# A Minibinder for the C-Terminal Strand of ThiS

Phe63 is the residue to notice first on this face of the target: a large aromatic side chain on the last strand, just before the chain runs out into glycines. The target is ThiS, the thiamine biosynthesis protein from Bacillaceae, a small sulfur carrier whose C-terminal glycine tail bears the sulfur used to build thiamine. Around Phe63 lie the nonpolar side chains of Ile34, Ile41 and Val61. Charge sits close by, with Arg44 on a helix and Glu36 and Glu59 on strands.

ThiS target sequence: MNLTINGKVIPLPEDVTSVRDVMMHFNLNQQVVIVEHNGEILNREHHDHQGIKNGDKLELVQFVGGG

The starting binder is a 94-residue minibinder. Its helix 2 lies across Ile41, Arg44, Val32 and Phe63, while its strand 4 pairs backbone to backbone with the target's last strand. Loops at either end of that strand add Leu76, Val92 and Ile94.

Starting binder sequence: GRVDYKKILKEDKSLSNNHRVKGILIGEYLEEEEGAIILEFKAEKINDKDEVEFRITARDKKGEIKKYIFIVDSKLVQKKFYAENGIKLERVNI

The two are predicted to dock like this:
């Protein structure tokens, strides 16, 4: 499948089916990453069950502490 | 003590859903990554409809009281994220 992530089209394995799967694929820390899925900012509790489809758009940003 | 900031944010009808979620994510970041106990959490719309100020009082891991001010808009693509504490939002590199 293909997603647009931060403005780039990214191919992903077919077994990547949720927002959590995307984050695990890229080794991202869910505790500090904010996800927008198709224009909606997700609560972190939704990462596990928020499904993704071919052509979906994700915007990923992360908190960075003072330093 | 500890305030239920998630309930406060969910019940504030003056905020958009994206503002509420940003406030919740800020609170979770402070608790989980900074080790803070949140004692006060206030949200107020400022200047126009798209900017919200969060004023947060928290006790840090060392037991010190810290005050945080965050000003956020409703967009994830960074039009406005201001913090008086050195915390930033940065795009994730894929």
């Amino acid at each position: 499948m293909n997603l647009t992530i931060n403005g780039k089209v990214i191919p992903l394995p077919e077994d990547v089916t949720s927002v959590r799967d995307v984050m695990m694929h890229f080794n991202l820390n869910q505790q500090v990453v904010i996800v927008e899925h198709n224009g909606e900012i997700l609560n972190r509790e939704h990462h596990d069950h928020q499904g993704i489809k071919n052509g979906d758009k994700l915007e990923l940003v992360q908190f960075v502490g003072g330093g | 003590g500890r305030v239920d900031y998630k309930k406060i944010l969910k019940e504030d009808k003056s905020l958009s859903n994206n503002h509420r979620v940003k406030g919740i994510l800020i609170g979770e970041y402070l608790e989980e990554e900074e080790g803070a106990i949140i004692l006060e959490f206030k949200a107020e719309k400022i200047n126009d409809k798209d900017e919200v100020e969060f004023r947060i009082t928290a006790r840090d891991k060392k037991g010190e009281i810290k005050k945080y001010i965050f000003i956020v808009d409703s967009k994830l693509v960074q039009k406005k994220f201001y913090a008086e504490n050195g915390i930033k939002l940065e795009r994730v590199n894929i």

Structures and binding effects alike are computed by a structure prediction model, not measured. Each candidate below is compared with the incumbent, the best design so far.

## 1. E33D + I87K

E33D shortens an acidic side chain on helix 2, and I87K puts a positive charge at the start of strand 4. The predicted verdict on E33D + I87K is strongly reduced binding, so the incumbent stays. In the incumbent, the binder's Glu33 rests against the target's Val32, and Ile87 only grazes the stretch from Phe63 to Gly66. The model cannot place the edited binder with confidence, so there are no new contacts to compare. Lysine's charge may suit the nonpolar Phe63 and Val64 poorly, but the two edits are not separated.

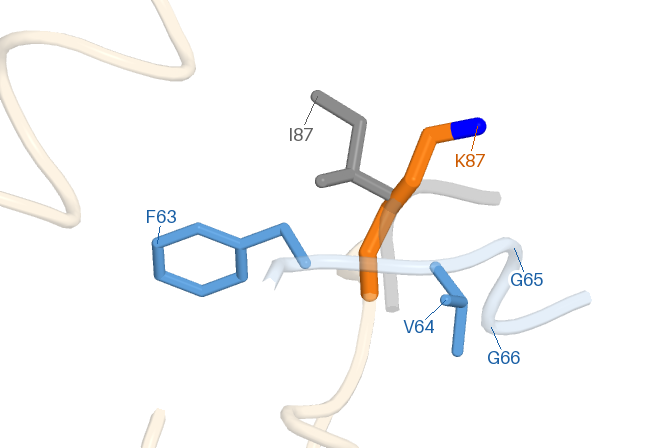
I87K beside target residues Phe63, Val64, Gly65 and Gly66, with the old side chain in gray, the new one in orange and the target in blue. Here and below, any dashes link polar atoms that lie close in one sampled model; the text follows the consensus of the predictions, so the two can differ.

## 2. E34M + E90Q

E34M replaces an acid near the end of helix 2 with a long nonpolar side chain, and E90Q neutralizes an acid in strand 4. For this binder, E34M + E90Q is predicted to help binding, and both edits are carried forward. Glu34 has no lasting contact with the target, whereas Met34 reaches Gly66. Residue 90 keeps its backbone pairing with the target's Gln62 but loses its contact with Val64. Elsewhere, Ile87 gains Gly66 and Leu89 loses Ile34. Nonpolar methionine probably suits the glycine tail better than a charge does, though the gain belongs to the pair.

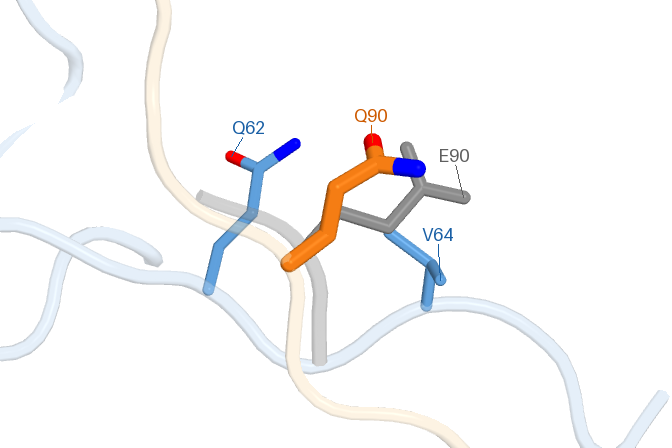
E90Q beside target residues Gln62 and Val64.

## 3. N18Y + V92M

N18Y puts a bulky aromatic near the start of helix 2, and V92M lengthens a nonpolar side chain just after strand 4. Assessed for binding to ThiS, the N18Y + V92M variant is predicted to bind far less strongly than the incumbent, which stays. The side chain of Asn18 hydrogen-bonds to the backbone of the target's Gly39 and Ile41. Tyr18 still touches Ile41 but bonds to Glu36 instead. Met92 keeps every contact of Val92. Nearby, Leu76 loses Val35, Ile41 and its backbone hydrogen bond to Glu36, while Leu25, Leu89 and Ile94 each gain a nonpolar contact. Tyrosine's size may be what disturbs this corner.

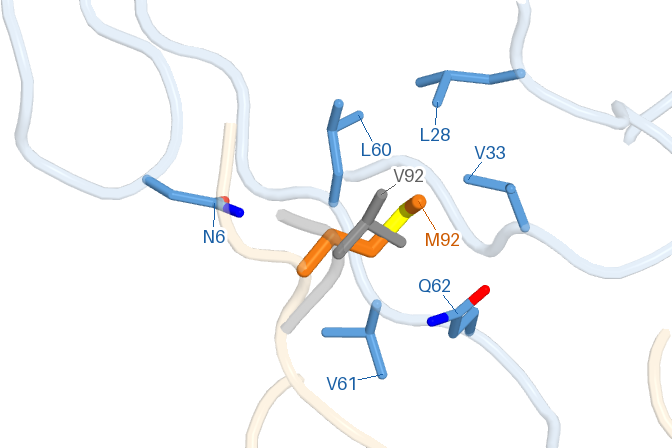
V92M beside target residues Asn6, Leu28, Val33, Leu60, Val61 and Gln62.

## 4. Y29F + K88P

Y29F removes a single hydroxyl from the middle of helix 2, and K88P places a proline in strand 4. The predicted verdict on Y29F + K88P is strongly reduced binding, and neither edit is kept. Tyr29 lies against the target's Phe63 and hydrogen-bonds through its side chain to the backbone of Gly65. Lys88 pairs backbone to backbone with Val64. The edited complex has no reliable predicted placement. Phenylalanine cannot make tyrosine's hydrogen bond, which may contribute, but the proline could matter as much or more.

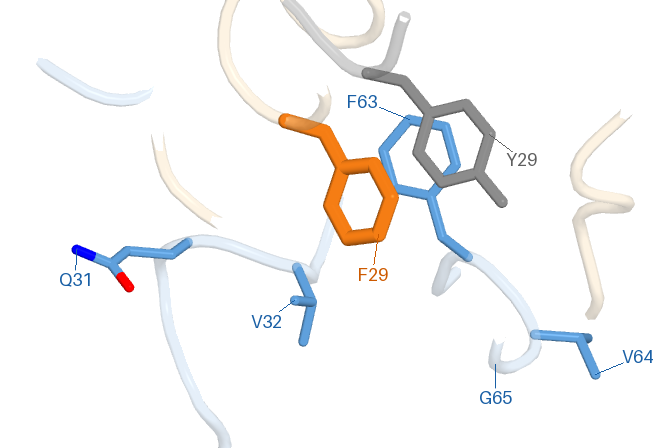
Y29F beside target residues Gln31, Val32, Phe63, Val64 and Gly65.

## 5. R91E + I94R

R91E reverses a charge in strand 4, and I94R gives the binder's last residue a positive charge. For this binder, R91E + I94R is predicted to hinder binding severely, so the incumbent is unchanged. Arg91 forms a salt bridge with the target's Glu59, and its side chain also hydrogen-bonds to the backbone of Asn6. Ile94 sits against Ile5 and Phe26. Once more the model finds no placement it trusts. Charge is the likely problem: Glu91 would face another acid, and Arg94 would meet a nonpolar pair.

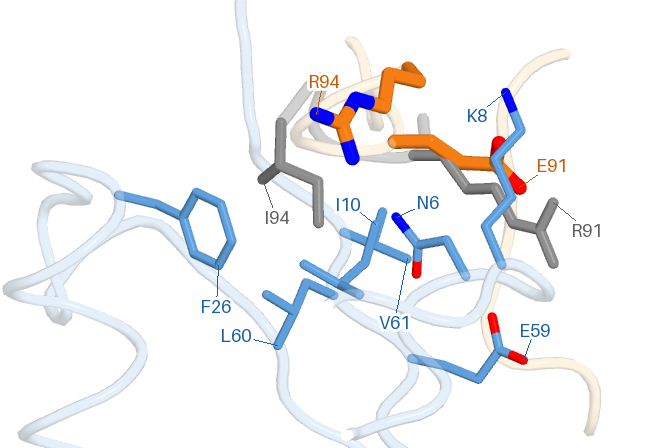
R91E and I94R beside target residues Asn6, Lys8, Ile10, Phe26, Glu59, Leu60 and Val61.

## 6. L76H + V77N + R91Y

L76H and V77N make two neighboring loop positions more polar, and R91Y swaps a charged side chain for an aromatic one. Tested for binding to the target, the L76H + V77N + R91Y variant is predicted to bind less strongly than the incumbent, which holds its place. Leu76 touches the target's Ile34, Val35, Glu36, Ile41, Glu59 and Val61; His76 has only Gly39, which it meets by contact and by a side-chain hydrogen bond to the backbone. Asn77 gives up Glu59 for a backbone hydrogen bond to Glu36. Tyr91 keeps Asn6 and adds Val61 but loses the salt bridge with Glu59. Asn18, though unedited, loses its contacts with Gly39 and Ile41. Small gains by Glu33, Gln78 and Phe81 do not offset this. Histidine is probably too polar for leucine's nonpolar surroundings.

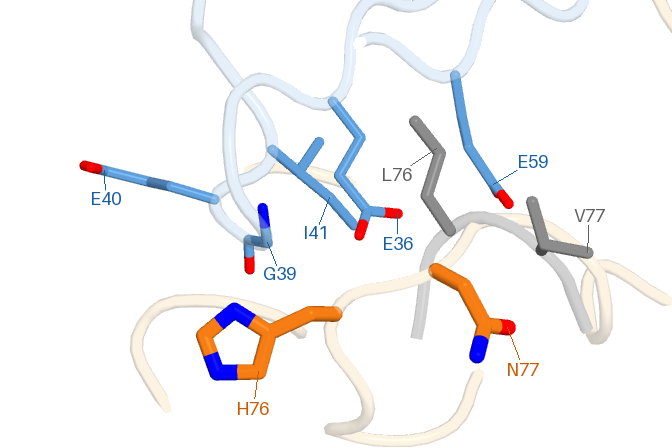
L76H and V77N beside target residues Glu36, Gly39, Glu40, Ile41 and Glu59, with the old binder laid onto the new pose.

## 7. N47D + K88P

N47D adds a negative charge in a loop, and K88P again puts proline in strand 4. The predicted verdict on N47D + K88P is strongly reduced binding, and the incumbent remains. Asn47 has no lasting contact with the target, while Lys88 pairs with Val64 through its backbone. No dependable pose emerges for the variant. Proline lacks the backbone N–H that other residues can offer to a neighboring strand, a plausible cause here, although N47D has not been tested alone.

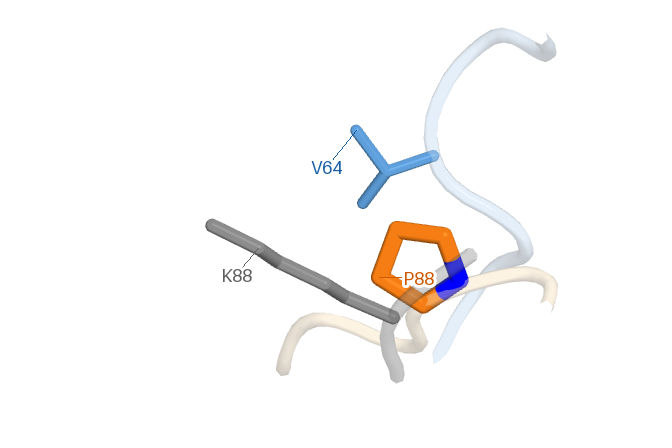
K88P beside target residue Val64.

## 8. I24Q + E32N + K88I

I24Q and E32N alter helix 2, one making a nonpolar position polar and the other removing a charge, while K88I puts a branched nonpolar side chain in strand 4. For this binder, I24Q + E32N + K88I is predicted to hinder binding, and the incumbent stays. Ile24 lies near the target's Asn43 without much contact; Gln24 hydrogen-bonds to Glu45. Ile88 keeps the backbone pairing with Val64 and also leans on its side chain. Glu32, however, has a salt bridge with Arg44, and Asn32 has only a hydrogen bond to Gln31. Asn18 loses its hydrogen bonds to the target backbone, Leu25 loses Arg44, and the binder's Glu28 ends up near Glu45, a like charge. Neutral asparagine cannot replace the attraction to Arg44, which may explain part of the loss.

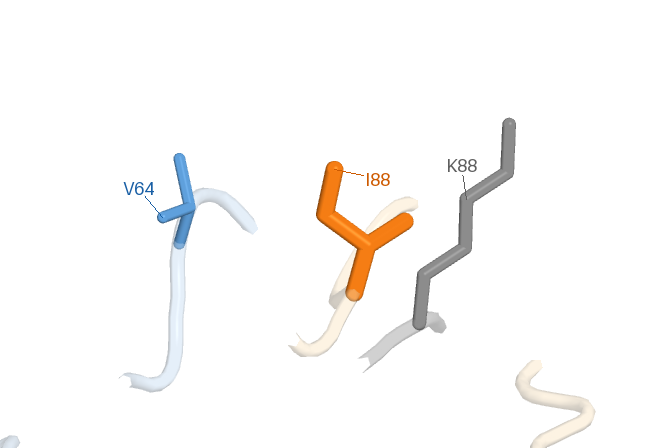
K88I beside target residue Val64.

## 9. V21L + L89F

V21L enlarges a nonpolar side chain on helix 2, and L89F makes one in strand 4 aromatic. Judged on binding to ThiS, the V21L + L89F variant is predicted to be far weaker than the incumbent, which is retained. Val21 fits against the target's Ile41, Leu42 and Asn43, and Leu89 lies on Phe63. The model offers no trustworthy pose for the variant. Both edits keep the nonpolar character, so the contacts do not explain so large a loss.

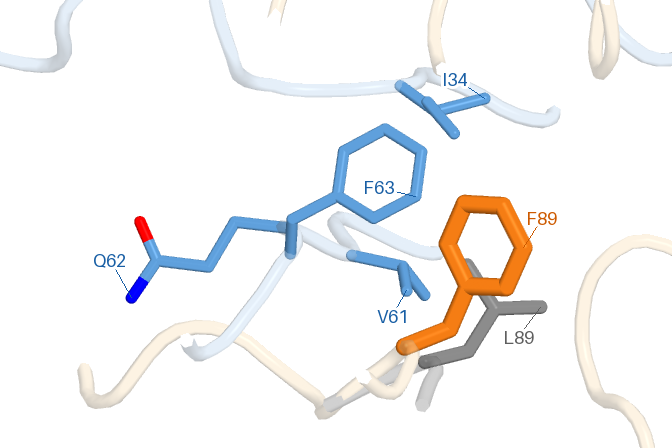
L89F beside target residues Ile34, Val61, Gln62 and Phe63.

## 10. E32K + K88Y + L89N

E32K reverses a charge on helix 2, K88Y brings an aromatic into strand 4, and L89N makes the next position polar. The predicted verdict on E32K + K88Y + L89N is strongly reduced binding, so nothing is carried forward. The incumbent has Glu32 bridged to the target's Arg44, Lys88 paired with Val64, and Leu89 resting on Phe63. None of these can be followed into the variant, whose placement is uncertain. Lys32 would set positive charge against positive Arg44, a likely contributor among three untested individually.

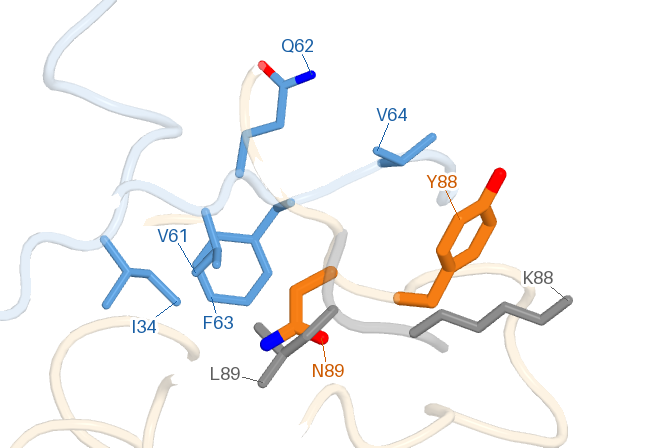
L89N and K88Y beside target residues Ile34, Val61, Gln62, Phe63 and Val64.

## 11. V77S + K88S

V77S and K88S both install serine, the first in the loop after Leu76 and the second in strand 4. For this binder, V77S + K88S is predicted to help binding, and the pair joins the incumbent. Val77 touches the target's Glu59, a contact Ser77 does not hold steadily. Ser88 keeps the backbone pairing with Val64. Away from the edits, Leu25 gains Phe63 and Leu89 gains Ile34. These new nonpolar contacts fit the improvement, but they are indirect, and the contacts do not show which serine matters.

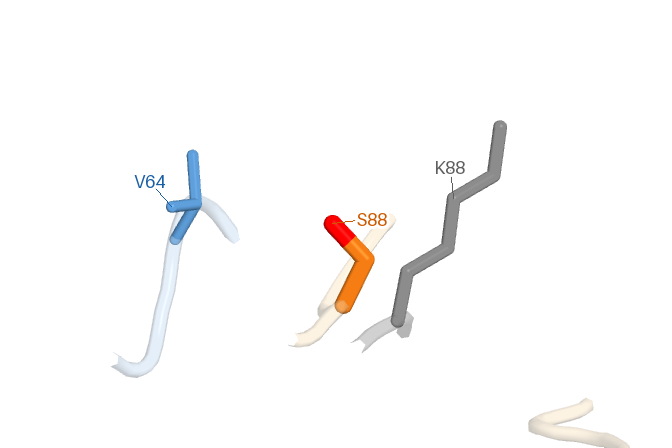
K88S beside target residue Val64.

## 12. K22I + E33I + I94L

K22I and E33I replace charged side chains on helix 2 with nonpolar ones, and I94L changes only the shape of the last side chain. Assessed against the target, the K22I + E33I + I94L variant is predicted to bind more strongly than the incumbent and takes its place. Ile22 still sits on the target's Ile41, as Lys22 does. Ile33 keeps Val32 and adds Gln31. Leu94 touches both Ile5 and Phe26, where Ile94 has only Phe26. Phe70 gains Phe63, while Leu25, Leu76 and Leu89 each lose one contact. Nonpolar side chains probably suit Ile41 and Val32 better than charged ones, though the three edits share the credit.

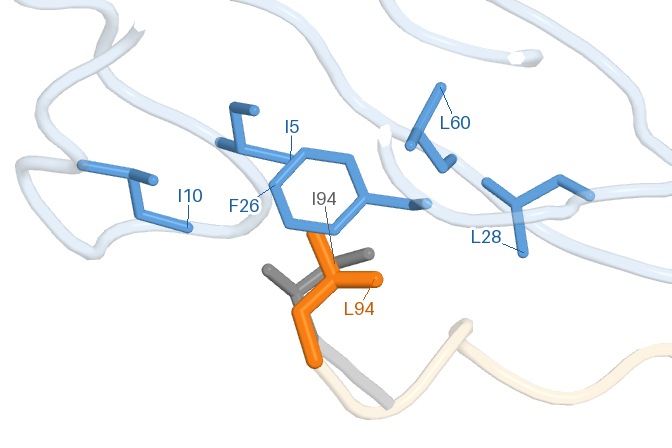
I94L beside target residues Ile5, Ile10, Phe26, Leu28 and Leu60.

## 13. V21A + E32F

V21A trims a side chain on helix 2, and E32F trades an acid for an aromatic one helical turn or so from the end. The predicted verdict on V21A + E32F is reduced binding, and the incumbent stays. Ala21 keeps the target's Ile41 but loses Leu42 and Asn43. Phe32 hardly meets Arg44, so the salt bridge made by Glu32 is gone. Phe70 also loses Phe63. Alanine may simply be too small to cover what valine covers, but the lost charge is an equally fair suspect.

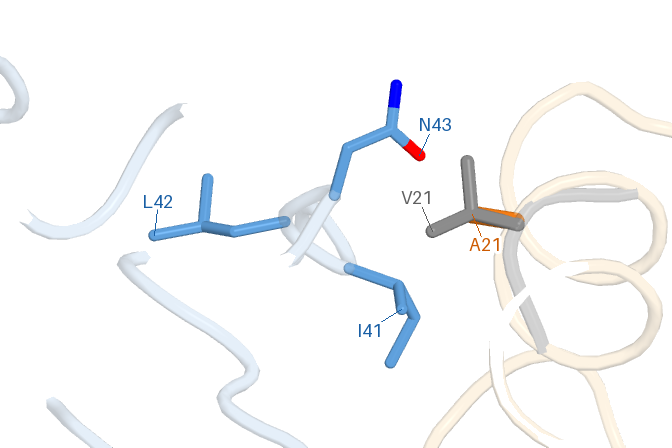
V21A beside target residues Ile41, Leu42 and Asn43.

## 14. V21Y + S88M

V21Y places a large aromatic on helix 2, and S88M a long nonpolar side chain in strand 4. For this binder, V21Y + S88M is predicted to hinder binding, and neither edit is adopted. Tyr21 holds the target's Ile41 and Asn43 but misses Leu42. Met88 keeps the backbone pairing with Val64 and adds nothing. One lost contact is thin evidence, so the cause remains open.

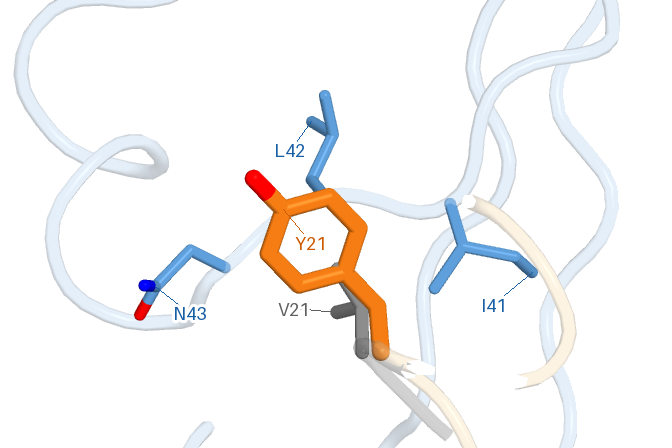
V21Y beside target residues Ile41, Leu42 and Asn43.

## 15. N18R + L76F

N18R gives the start of helix 2 a long positive side chain, and L76F puts an aromatic in the loop. On binding to ThiS, the N18R + L76F variant is predicted to fall far below the incumbent, which stays. Arg18 gains a salt bridge with the target's Glu36 and keeps Ile41 and the hydrogen bond to the Gly39 backbone, but not the one to Ile41. Phe76 retains Ile34, Ile41 and Val61 while losing Glu36, Glu59 and its backbone hydrogen bond to Glu36. Val21 also loses Leu42. Phenylalanine's bulk may not fit leucine's place; in any case, the new salt bridge does not rescue the pair.

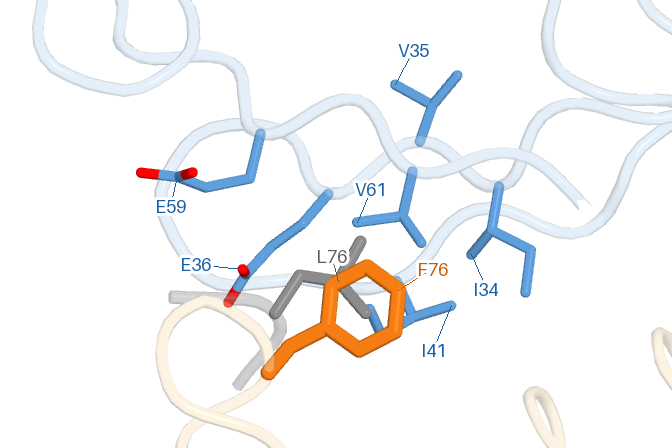
L76F beside target residues Ile34, Val35, Glu36, Ile41, Glu59 and Val61.

## 16. L25E + E32Y

L25E introduces an acid in the middle of helix 2, and E32Y removes one further along. The predicted verdict on L25E + E32Y is reduced binding, and the incumbent is unchanged. Glu25 forms a salt bridge with the target's Arg44, hydrogen-bonds to its backbone, and touches Ile34 and Phe63. Tyr32 makes no lasting contact, so its own bridge to Arg44 is lost. Val21 loses Leu42, and Leu89 loses Val61. A charge pressed against nonpolar Ile34 and Phe63 is probably costly, even with Arg44 in reach.

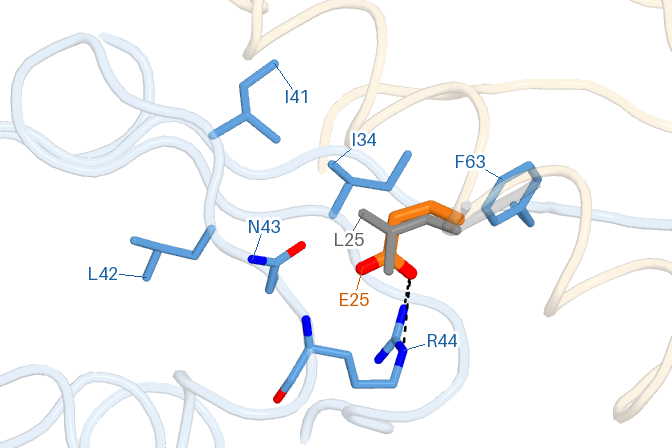
L25E beside target residues Ile34, Ile41, Leu42, Asn43, Arg44 and Phe63.

## 17. N18M + Y29I

N18M and Y29I both exchange a side chain that can hydrogen-bond for a purely nonpolar one on helix 2. For this binder, N18M + Y29I is predicted to hinder binding severely, so the incumbent remains. Met18 still touches the target's Ile41 but loses both hydrogen bonds to the backbone of Gly39 and Ile41. Ile29 still covers Val32 and Phe63 but loses the bond to the Gly65 backbone. Leu25, Ile87 and Leu89 gain contacts, while Val21 and Ile33 lose some. The missing hydrogen bonds are the likeliest reason, since much of the direct packing survives.

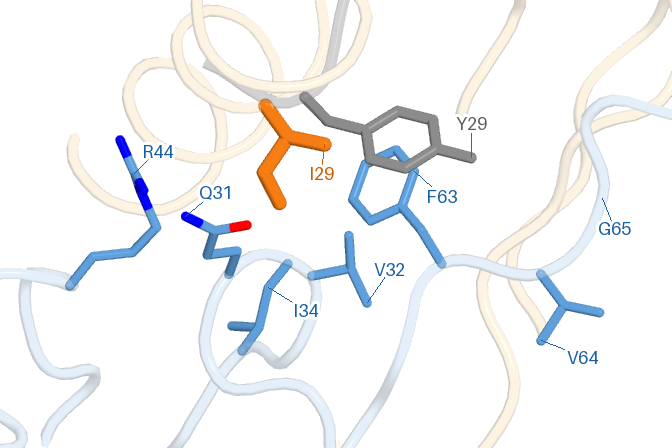
Y29I beside target residues Gln31, Val32, Ile34, Arg44, Phe63, Val64 and Gly65.

## 18. L89F + Q90L

L89F brings an aromatic to strand 4, and Q90L makes its neighbor nonpolar. Assessed for binding to the target, the L89F + Q90L variant is predicted to bind about as strongly as the incumbent, which is kept. Phe89 holds the target's Val61 and Phe63 and adds Ile34. Leu90 keeps both the backbone pairing with Gln62 and the contact with Val64. Leu25 gains Phe63 as Phe70 loses it. Similar nonpolar coverage before and after fits the even result.

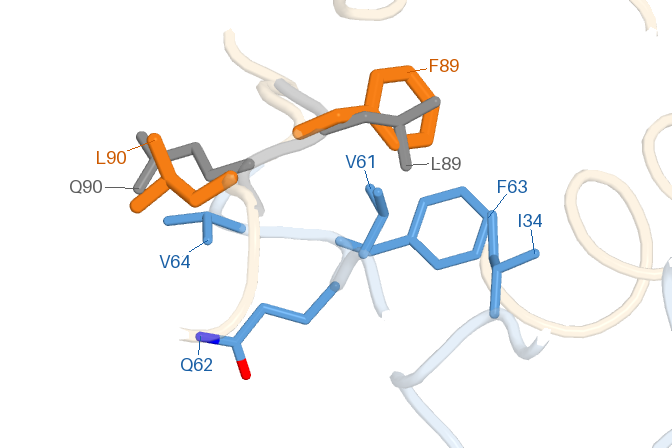
L89F and Q90L beside target residues Ile34, Val61, Gln62, Phe63 and Val64.

## The best design

The incumbent after the last candidate carries K22I + E33I + E34M + V77S + K88S + E90Q + I94L. It is predicted to bind far more strongly than the starting binder, with a confidently modelled interface.

Final binder sequence: GRVDYKKILKEDKSLSNNHRVIGILIGEYLEEIMGAIILEFKAEKINDKDEVEFRITARDKKGEIKKYIFIVDSKLSQKKFYAENGISLQRVNL

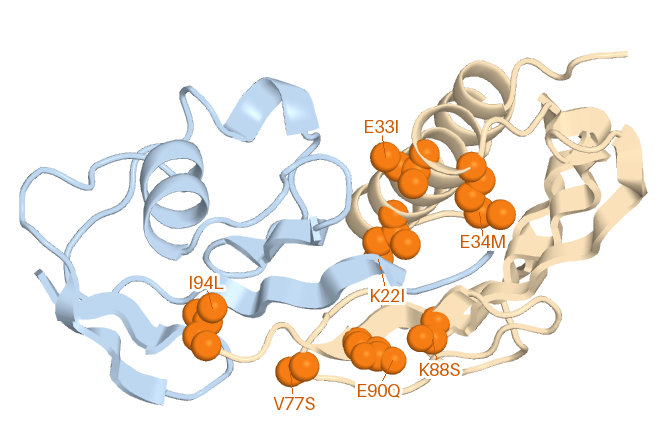
The whole final complex, with the target in pale blue, the binder in pale orange and the side chains that differ from the start as orange spheres.

## What this target wants from a binder

The predictions favor a helix that is nonpolar where it meets Ile41, Val32 and Phe63 and acidic where it meets Arg44. Position 21 does best as valine: leucine, alanine and tyrosine all appear in losing candidates, each with a partner edit. Isoleucine at 22 and 33 and methionine at 34 belong to winning combinations. Glu32 is worth keeping, since asparagine, lysine, phenylalanine and tyrosine all come with losses, though never alone. Leu25 is better left nonpolar.

Two helix positions seem to need side chains that hydrogen-bond to the target's backbone: Asn18, toward Gly39 and Ile41, and Tyr29, toward Gly65. Every replacement tried at either one falls in a heavily losing candidate, again always with company.

In strand 4, backbone pairing with Gln62 and Val64 comes first. Proline at 88 is best avoided; serine there is part of a winning pair, while isoleucine, methionine and tyrosine are not. Position 89 should stay nonpolar. Phenylalanine there holds even beside Q90L but loses badly beside V21L, so its standing is unsettled. Position 90 appears to tolerate neutral side chains, polar or not. Arg91 should keep its positive charge for Glu59.

At the edges, Leu76 fills a nonpolar spot that neither histidine nor phenylalanine fills as well in the combinations tried. Next to it, serine at 77 sits in a winning pair and asparagine in a losing trio. The last residue should be nonpolar for Ile5 and Phe26, with leucine favored and arginine best avoided. Above all, the predictions advise against placing like charges opposite Arg44 or Glu59, or burying charge against the nonpolar patch around Phe63.